# Replacements in an antibody Fv against a Streptomyces dehydrogenase

Target, a Streptomyces dehydrogenase or one domain of it (residues unprefixed): MADWNTSDIPDQRGRVVVVTGANSGLGYVTARELARKGARVVLACRSEARGAEAGDRLAAELPGAEVELGRLDLGTSAP

Starting Fv (heavy chain H:, light chain L:, each numbered sequentially): VH: DVQLQESGPGLVKPSQSLSLTCSVTGYSITKGGLWSWIRQFPGNKLEWMGYISGNGDTYFNPSLKSRFSITRDTSKNQFFLKLNSVTTEDTATYYCTRYGAFSRGKAFWGQGTSVTVSS VL: DIQLTQTTSSLSASLGDRVTISCRASQDVSIFLNWYQQKPDGTVKLLIYYTSRLASGVPSRFTASGSGRDYSLAISNLEQEDIATYFCQQSLNGRLTFGGGTKLEIK

Modelled complex:
Amino acid sequence: MADWNTSDIPDQRGRVVVVTGANSGLGYVTARELARKGARVVLACRSEARGAEAGDRLAAELPGAEVELGRLDLGTSAP
Amino acid sequence: DVQLQESGPGLVKPSQSLSLTCSVTGYSITKGGLWSWIRQFPGNKLEWMGYISGNGDTYFNPSLKSRFSITRDTSKNQFFLKLNSVTTEDTATYYCTRYGAFSRGKAFWGQGTSVTVSS
Amino acid sequence: DIQLTQTTSSLSASLGDRVTISCRASQDVSIFLNWYQQKPDGTVKLLIYYTSRLASGVPSRFTASGSGRDYSLAISNLEQEDIATYFCQQSLNGRLTFGGGTKLEIK
Repeated sequence: MADWNTSDIPDQRGRVVVVTGANSGLGYVTARELARKGARVVLACRSEARGAEAGDRLAAELPGAEVELGRLDLGTSAP
Repeated sequence: DVQLQESGPGLVKPSQSLSLTCSVTGYSITKGGLWSWIRQFPGNKLEWMGYISGNGDTYFNPSLKSRFSITRDTSKNQFFLKLNSVTTEDTATYYCTRYGAFSRGKAFWGQGTSVTVSS
Repeated sequence: DIQLTQTTSSLSASLGDRVTISCRASQDVSIFLNWYQQKPDGTVKLLIYYTSRLASGVPSRFTASGSGRDYSLAISNLEQEDIATYFCQQSLNGRLTFGGGTKLEIK
């Protein structure tokens, strides 16, 4: 089986990637490593607060990366 | 668009404190970004000083020791730099910036405010 | 801290020329090498991010390249508005650092 890890991710500049569940776990790591390779990453989270927290954490780790907050809206009844 | 504007005194005496305000319009400082202070010395050298995040977490350049703080007032959408015990080596143009991941290929810098530390 | 060196502090050129400004990093900065333009009035503008990507609203006569530790900014067909000081900046980690700047003048 190929031994693949985040260091094997090719250049992602010019790509826009939406990552769901990005506020913790594998979703966050996926978002971070794609952003490290130049993807513009949209963090799609149900909670605006958790999304903003994940975005701030990512921005602190990778200050030069493009990150956006997207809302995973499963209905129209926000707030 | 996000707009940033520095304000504060242009002249400060040695050993006093320098206090600067960054007023932000067009975006809430609580909604993400690294709200940063950068200064430019005579001779053009740029130095990043630190930031306060949308969540209020701070990170600062440790080479500046404990002489300064970065704080905010979210009700006024402002963040602040306070630099204590200034010397003539703190003479610089001070910029506030929004830096980091939310910029979509943009950088947002204030126009800069010149500060001279002199007797 | 990652040091960025712009060995040319001043560069003279004529309108219509092509100029190249170099930046060398003390270590590999991956793709996180940016270029800023500072106008004589002190206004700072992002030109290039991710080594070679044009920032919003930047004319295509600006180009940039590099990898590892060696980076360059090129300006083709120089215009009067390009008179400025140009800085490279790394953002690989949370301790942002800048080159010393290269002042572009018209002779």

All structures and effects on binding here are computed rather than measured.

## H:G54S/H:N55E/L:F32Y

This mutant is expected to be a far weaker binder than its parent, the starting Fv. In the parent's CDR-H2, the H:G54 backbone hydrogen-bonds to D56 and H:N55 grazes E53 and D56, while L:F32 in CDR-L1 rests against R36 and A65. The mutant cannot be placed reliably, but a glutamate beside two target carboxylates is a plausible liability.

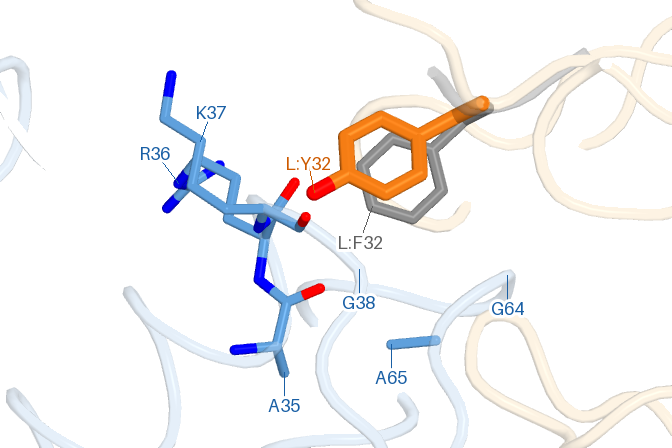
L:F32Y is overlaid on the parent's pose near R36 and A65, with the old side chain gray, the new one orange and target residues blue. In every panel, a dashed line is a polar contact in that particular model; the description keeps to bonds found in a majority of the models.

## H:S53D/H:R104N/L:Y50D

The predicted effect is strongly negative, and no dependable pose emerges. In the parent, H:R104 of CDR-H3 forms a salt bridge with E68, while L:Y50 of CDR-L2 lies against R13, G38 and A65 and hydrogen-bonds to the E66 backbone. Aspartate probably cannot match that tyrosine's reach, and H:S53D adds negative charge near D56.

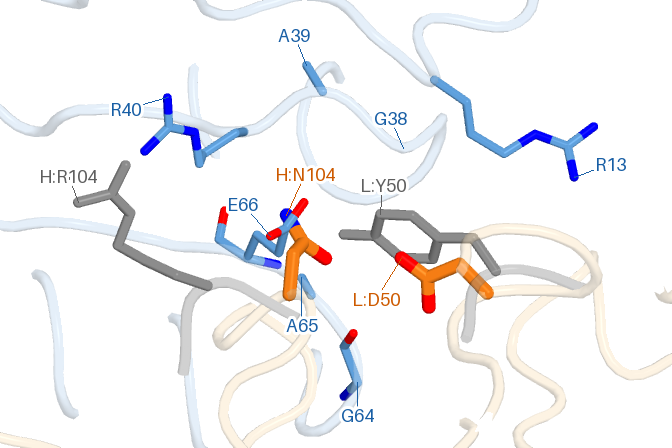
L:Y50D and H:R104N are overlaid on the parent's pose with R13, G38, R40 and E66.

## H:N55E/H:G100L/H:A101S

This mutant ranks far lower than the parent. H:G100 and H:A101 in CDR-H3 originally brush the target around A65, so larger side chains may crowd it, and H:N55E again brings an acid toward E53 and D56. Without a reliable mutant pose, both explanations remain inferences.

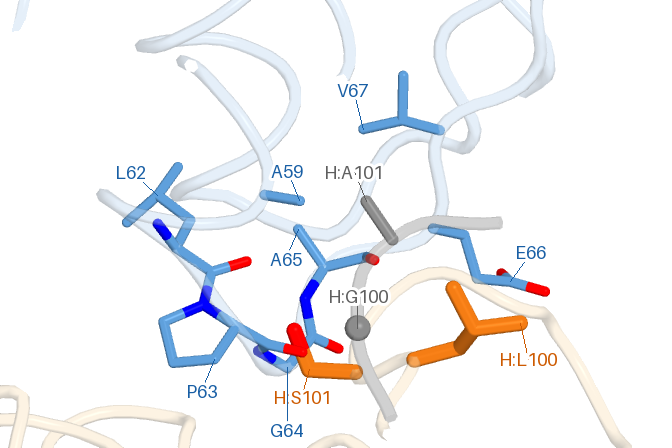
H:G100L and H:A101S are superimposed on the parent's pose beside A59, P63, A65 and V67.

## H:L34A/H:N55S/H:R104E

These replacements are expected to hurt greatly. H:L34 in CDR-H1 covers the helical residues A59 and A60, and alanine offers less nonpolar surface. H:R104E would turn the salt bridge with E68 into a meeting of like charges. The mutant's placement is uncertain, and neither effect can be separated from H:N55S.

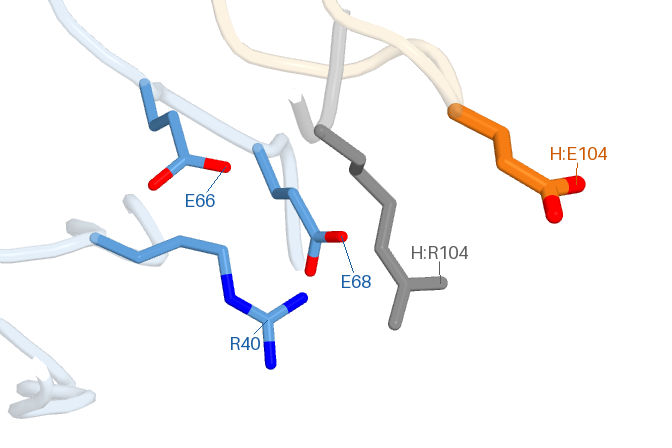
H:R104E is overlaid on the parent's pose with R40, E66 and E68.

## H:L34Y/H:R104N/L:S52R

A much weaker binder is predicted, with no trustworthy pose. Tyrosine may be too bulky where H:L34 meets A59 and A60, and asparagine gives up the charge that pairs with E68. In CDR-L2, L:S52R puts a positive charge where serine skims R13.

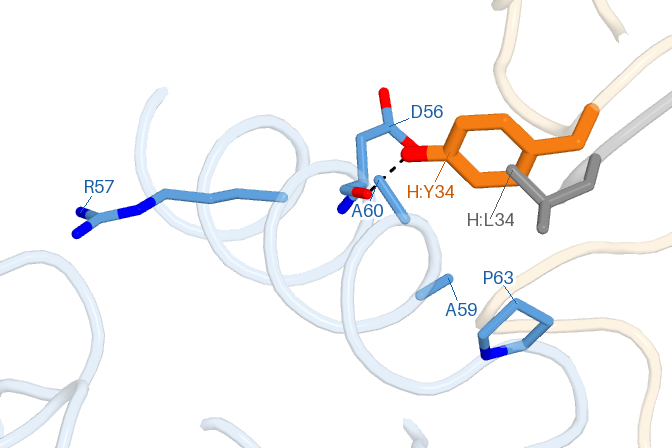
H:L34Y is shown with D56, A59, A60 and P63.

## H:G32F/H:D57Y/L:S91A

The predicted effect is positive, and this mutant becomes the parent. H:G32 in CDR-H1 hardly reaches D56, whereas phenylalanine spans G55, D56 and A59 on the helix and V67 and L69 on the strand. Covering this largely nonpolar patch is a likely contribution, though it is not isolated.

In CDR-L3, L:S91A exchanges contact with P63 for a main-chain hydrogen bond with G64. Neither H:D57 nor H:Y57 touches the target consistently. Elsewhere, H:S53 settles against D56 and H:R104 loses its packing with E68.

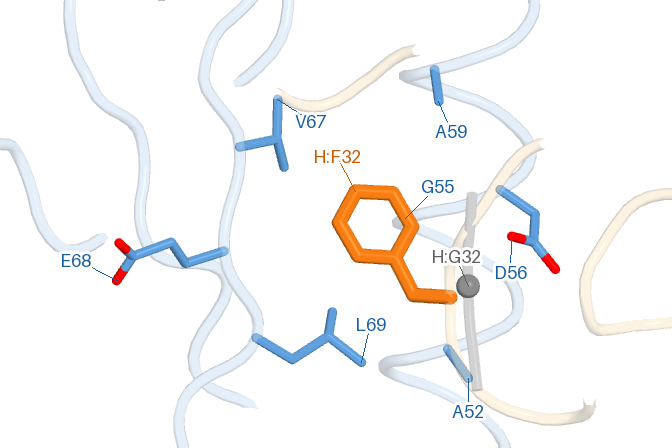
H:G32F is shown among G55, D56, A59, V67 and L69.

## H:A101I/L:N93T/L:G94N

Together these replacements are expected to help, and all are carried forward. H:A101 touches V67 and shares a main-chain hydrogen bond with A65. Isoleucine bonds to the V67 backbone instead and lays its larger side chain against E66, which may seat CDR-H3 better along the strand.

The CDR-L3 replacements make only glancing contacts around P63. H:L34 gains contact with D56 and L:A91 with P63, while H:S53 and H:N55 lose interactions with D56, as does H:F102 with G64.

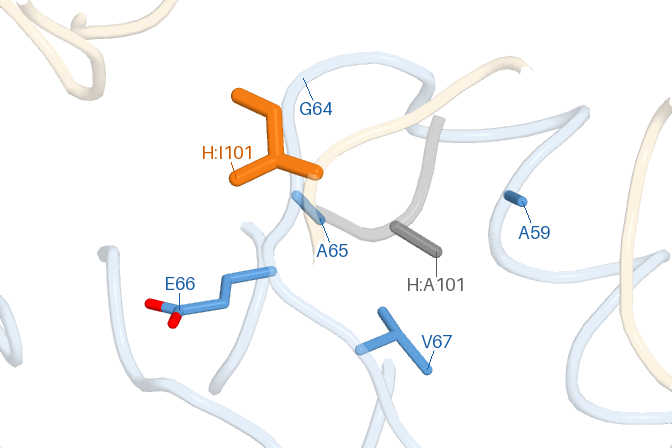
H:A101I appears beside A65, E66 and V67.

## H:F102H/H:R104E/H:G105A

This mutant ranks lower than the parent. The backbones of H:R104 and H:G105 both hydrogen-bond to E66 in the parent, with H:F102 lightly touching nearby, but none of the new CDR-H3 residues holds a steady contact. Glutamate removes a positive charge near R40, yet losing the bonds to E66 may cost more.

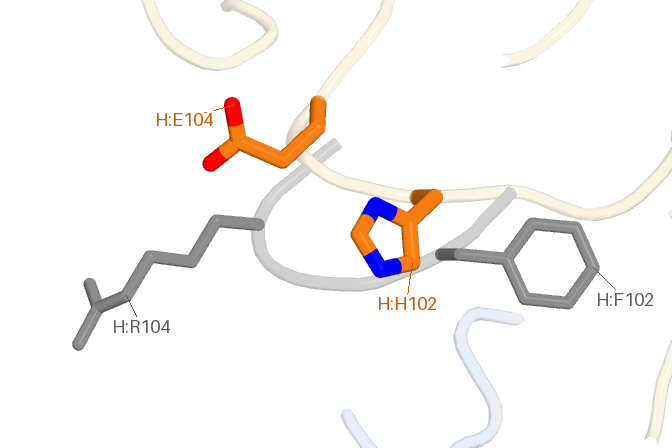
H:R104E and H:F102H are shown with the parent overlaid on the mutant's pose and no target residue near enough to draw.

## H:S103G/H:R104G/L:S52N

This mutant is expected to be a stronger binder and becomes the parent. H:S103 only skirts the target, whereas H:G103 makes a main-chain hydrogen bond with V67. H:G104 keeps the backbone bond to E66 while shedding the charge near R40. Glycine's small size and flexibility may let the loop approach the strand more closely.

L:N52, like the serine before it, just reaches R13. Elsewhere, L:F32 gains contact with L62, L:R53 meets R13 and L:Y50 bonds to the A35 backbone, although H:G54 loses its bond to D56.

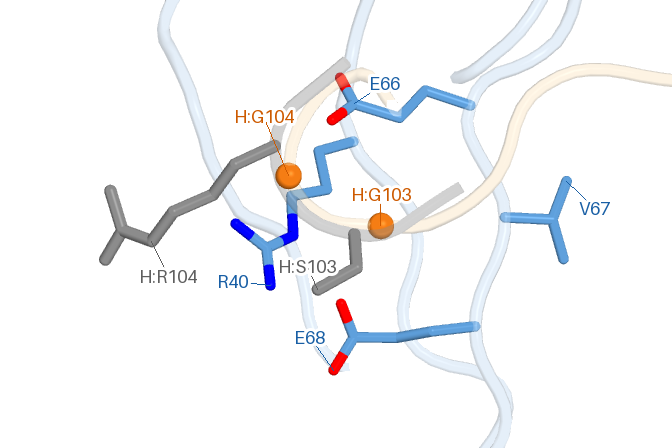
H:S103G and H:R104G are shown with R40, E66, V67 and E68.

## H:F32H/H:I101V/L:N94G

A large negative effect is predicted. H:F32 contacts A52, G55, D56, V67 and L69, but the more polar histidine retains only A52. Valine preserves the backbone bond with V67 and finds packing of its own, while L:N94G loosens the parent's contact with A60. Uncovering the patch between helix and strand may be the main cost.

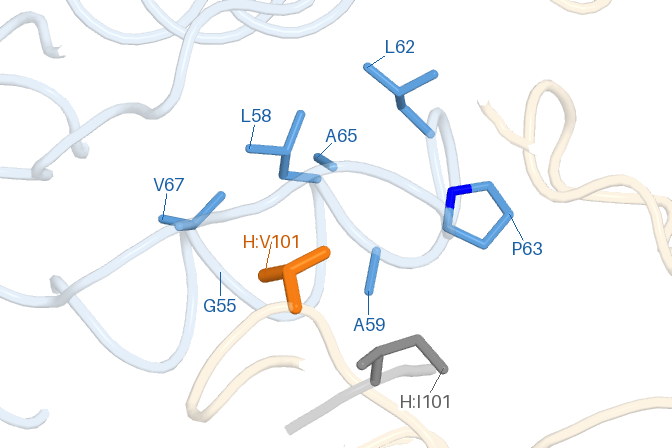
H:I101V appears near G55, A59 and V67, with the parent overlaid on the mutant's pose.

## L:Y49W/L:R53Y/L:N94D

These replacements rank far below the parent and yield no reliable pose. The framework residue L:Y49 lies against E66 and hydrogen-bonds to it, a geometry tryptophan may not reproduce. L:R53Y alters a contact with R13, and L:N94D places an acid by A60, next to E61.

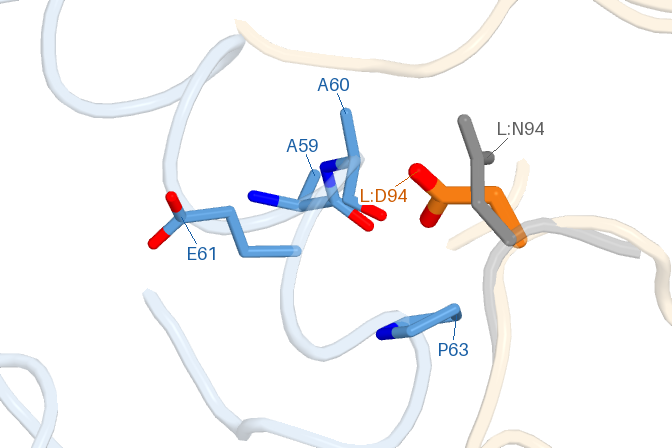
L:N94D is superimposed on the parent's pose near A60, E61 and P63.

## H:Y99Q/H:G100Y/L:T93I

This combination is expected to hurt badly. H:Y99 in CDR-H3 rests on P63, a favorable kind of aromatic–proline contact that glutamine does not maintain. The Fv adopts a different pose, with H:Y100 against D56 and L:I93 against E68, although both positions formerly lay near P63. The new contacts thus seem to reflect displacement of the interface.

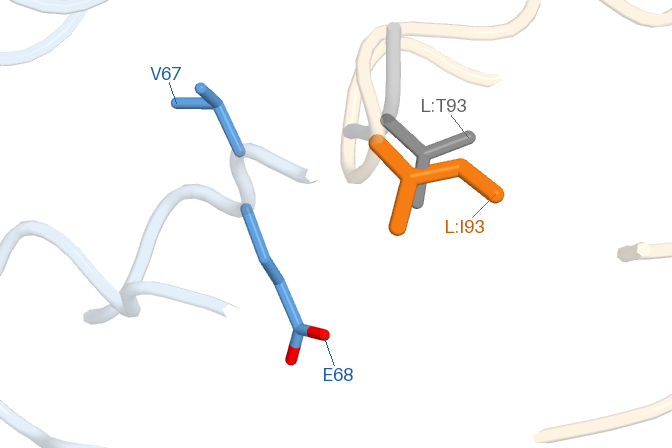
L:T93I is shown with V67 and E68, the parent overlaid on the mutant's pose.

## H:F32S/L:F32Y/L:Y49F

Predicted binding is far weaker, and the pose is unresolved. Serine lacks the ring with which H:F32 bridges helix and strand, and L:Y49F removes the hydroxyl available to E66. L:F32Y adds a hydroxyl where the parent's ring fits against R36, L62 and G64. Any of these could contribute.

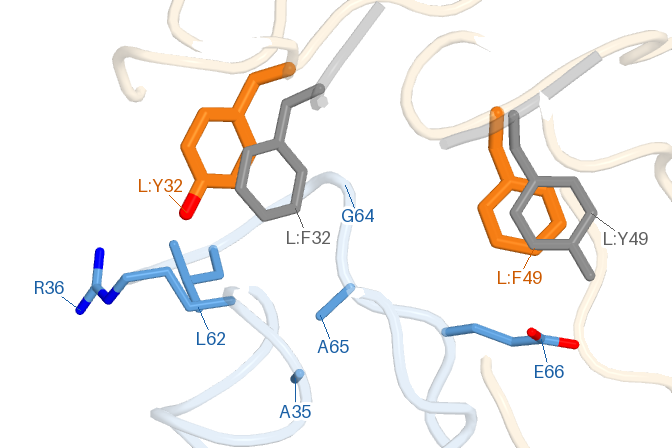
L:F32Y and L:Y49F are overlaid on the parent's pose with R36, L62, G64 and E66.

## H:G100R/L:R53S/L:L92M

The mutant ranks much lower. In the parent, H:G100 and L:L92 graze P63 and L:R53 leans on R13, but none of their replacements engages the target steadily. H:G103 also trades its main-chain bond with V67 for a bond to E66, suggesting that arginine at H:100 disturbs the fit of CDR-H3.

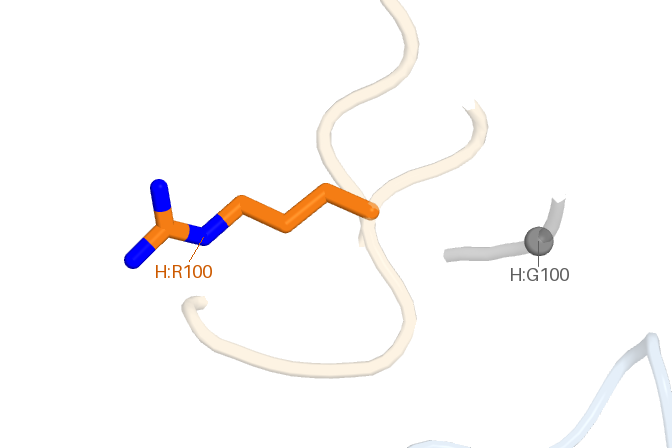
H:G100R is shown with the parent overlaid on the mutant's pose and no target residue within drawing distance.

## H:F32G/H:Y99R/H:G104R

The predicted effect is negative. Glycine reduces the broad footprint of H:F32 to faint contacts with A52 and D56, and H:R99 only brushes P63. H:R104 presses against the similarly charged R40. H:G54 regains its bond to D56, apparently too little to offset the lost packing and possible repulsion.

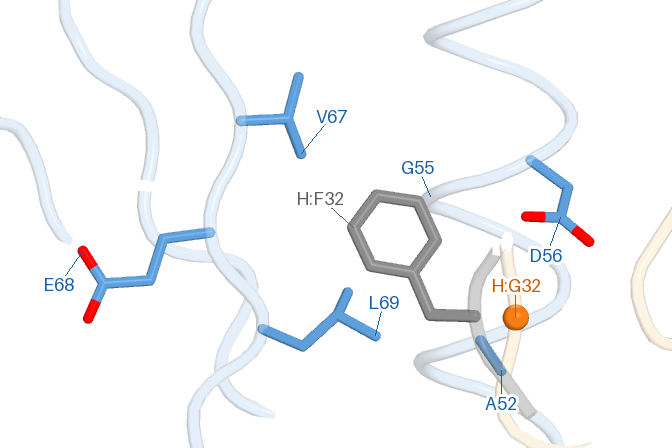
H:F32G is shown with A52, G55, D56, V67 and L69.

## H:F32I/L:F32W/L:N94D

This mutant is expected to be a much weaker binder. Isoleucine is nonpolar but may not span the patch under H:F32, tryptophan may crowd the L:F32 site by R36 and L62, and L:N94D again puts an acid near E61. No reliable pose is available to distinguish these possibilities.

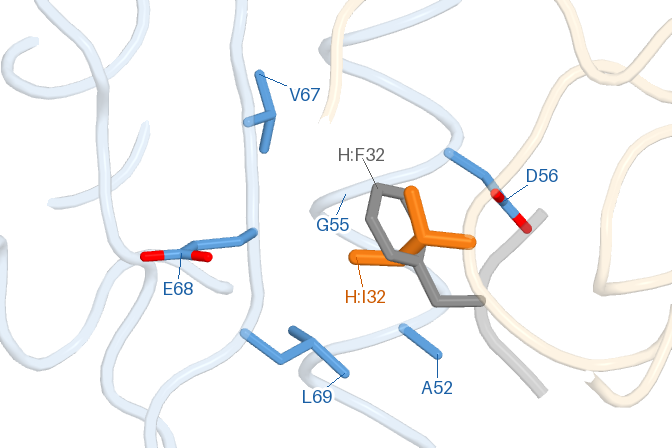
H:F32I appears among A52, G55, D56, V67 and L69.

## The final design and what the target favors

The best design is the H:S103G/H:R104G/L:S52N mutant, which also inherits H:G32F/H:D57Y/L:S91A and H:A101I/L:N93T/L:G94N. It ranks far above the starting Fv, and its interface is predicted with confidence.

Final sequence: VH: DVQLQESGPGLVKPSQSLSLTCSVTGYSITKFGLWSWIRQFPGNKLEWMGYISGNGYTYFNPSLKSRFSITRDTSKNQFFLKLNSVTTEDTATYYCTRYGIFGGGKAFWGQGTSVTVSS VL: DIQLTQTTSSLSASLGDRVTISCRASQDVSIFLNWYQQKPDGTVKLLIYYTNRLASGVPSRFTASGSGRDYSLAISNLEQEDIATYFCQQALTNRLTFGGGTKLEIK

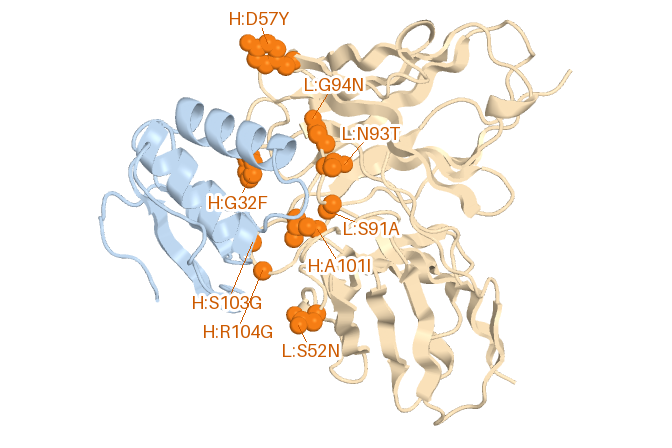
The final complex shows the target in pale blue and the binder in pale orange, with side chains that differ from the start as orange spheres.

The predictions favor nonpolar coverage of the target's helix and adjoining strand, with phenylalanine at H:32 and leucine at H:34, flanked by a salt bridge from H:K31 to E48. In CDR-H3 they favor isoleucine at H:101 and glycines at H:103 to H:105, whose backbones bond to V67 or E66.

Around the target's loops, the preferred arrangement has H:Y99, L:A91 and L:L96 against P63, and L:F32 against R36 and L62. Tyrosines at L:49 and L:50 supply both packing and hydrogen bonds around E66.

The predictions disfavor acids near D56, E61 or E68, bulky residues at H:100, and exchanges of the interface aromatics, even for similar rings. Because every mutant combines several replacements, these preferences are firmer for the combinations than for any single position.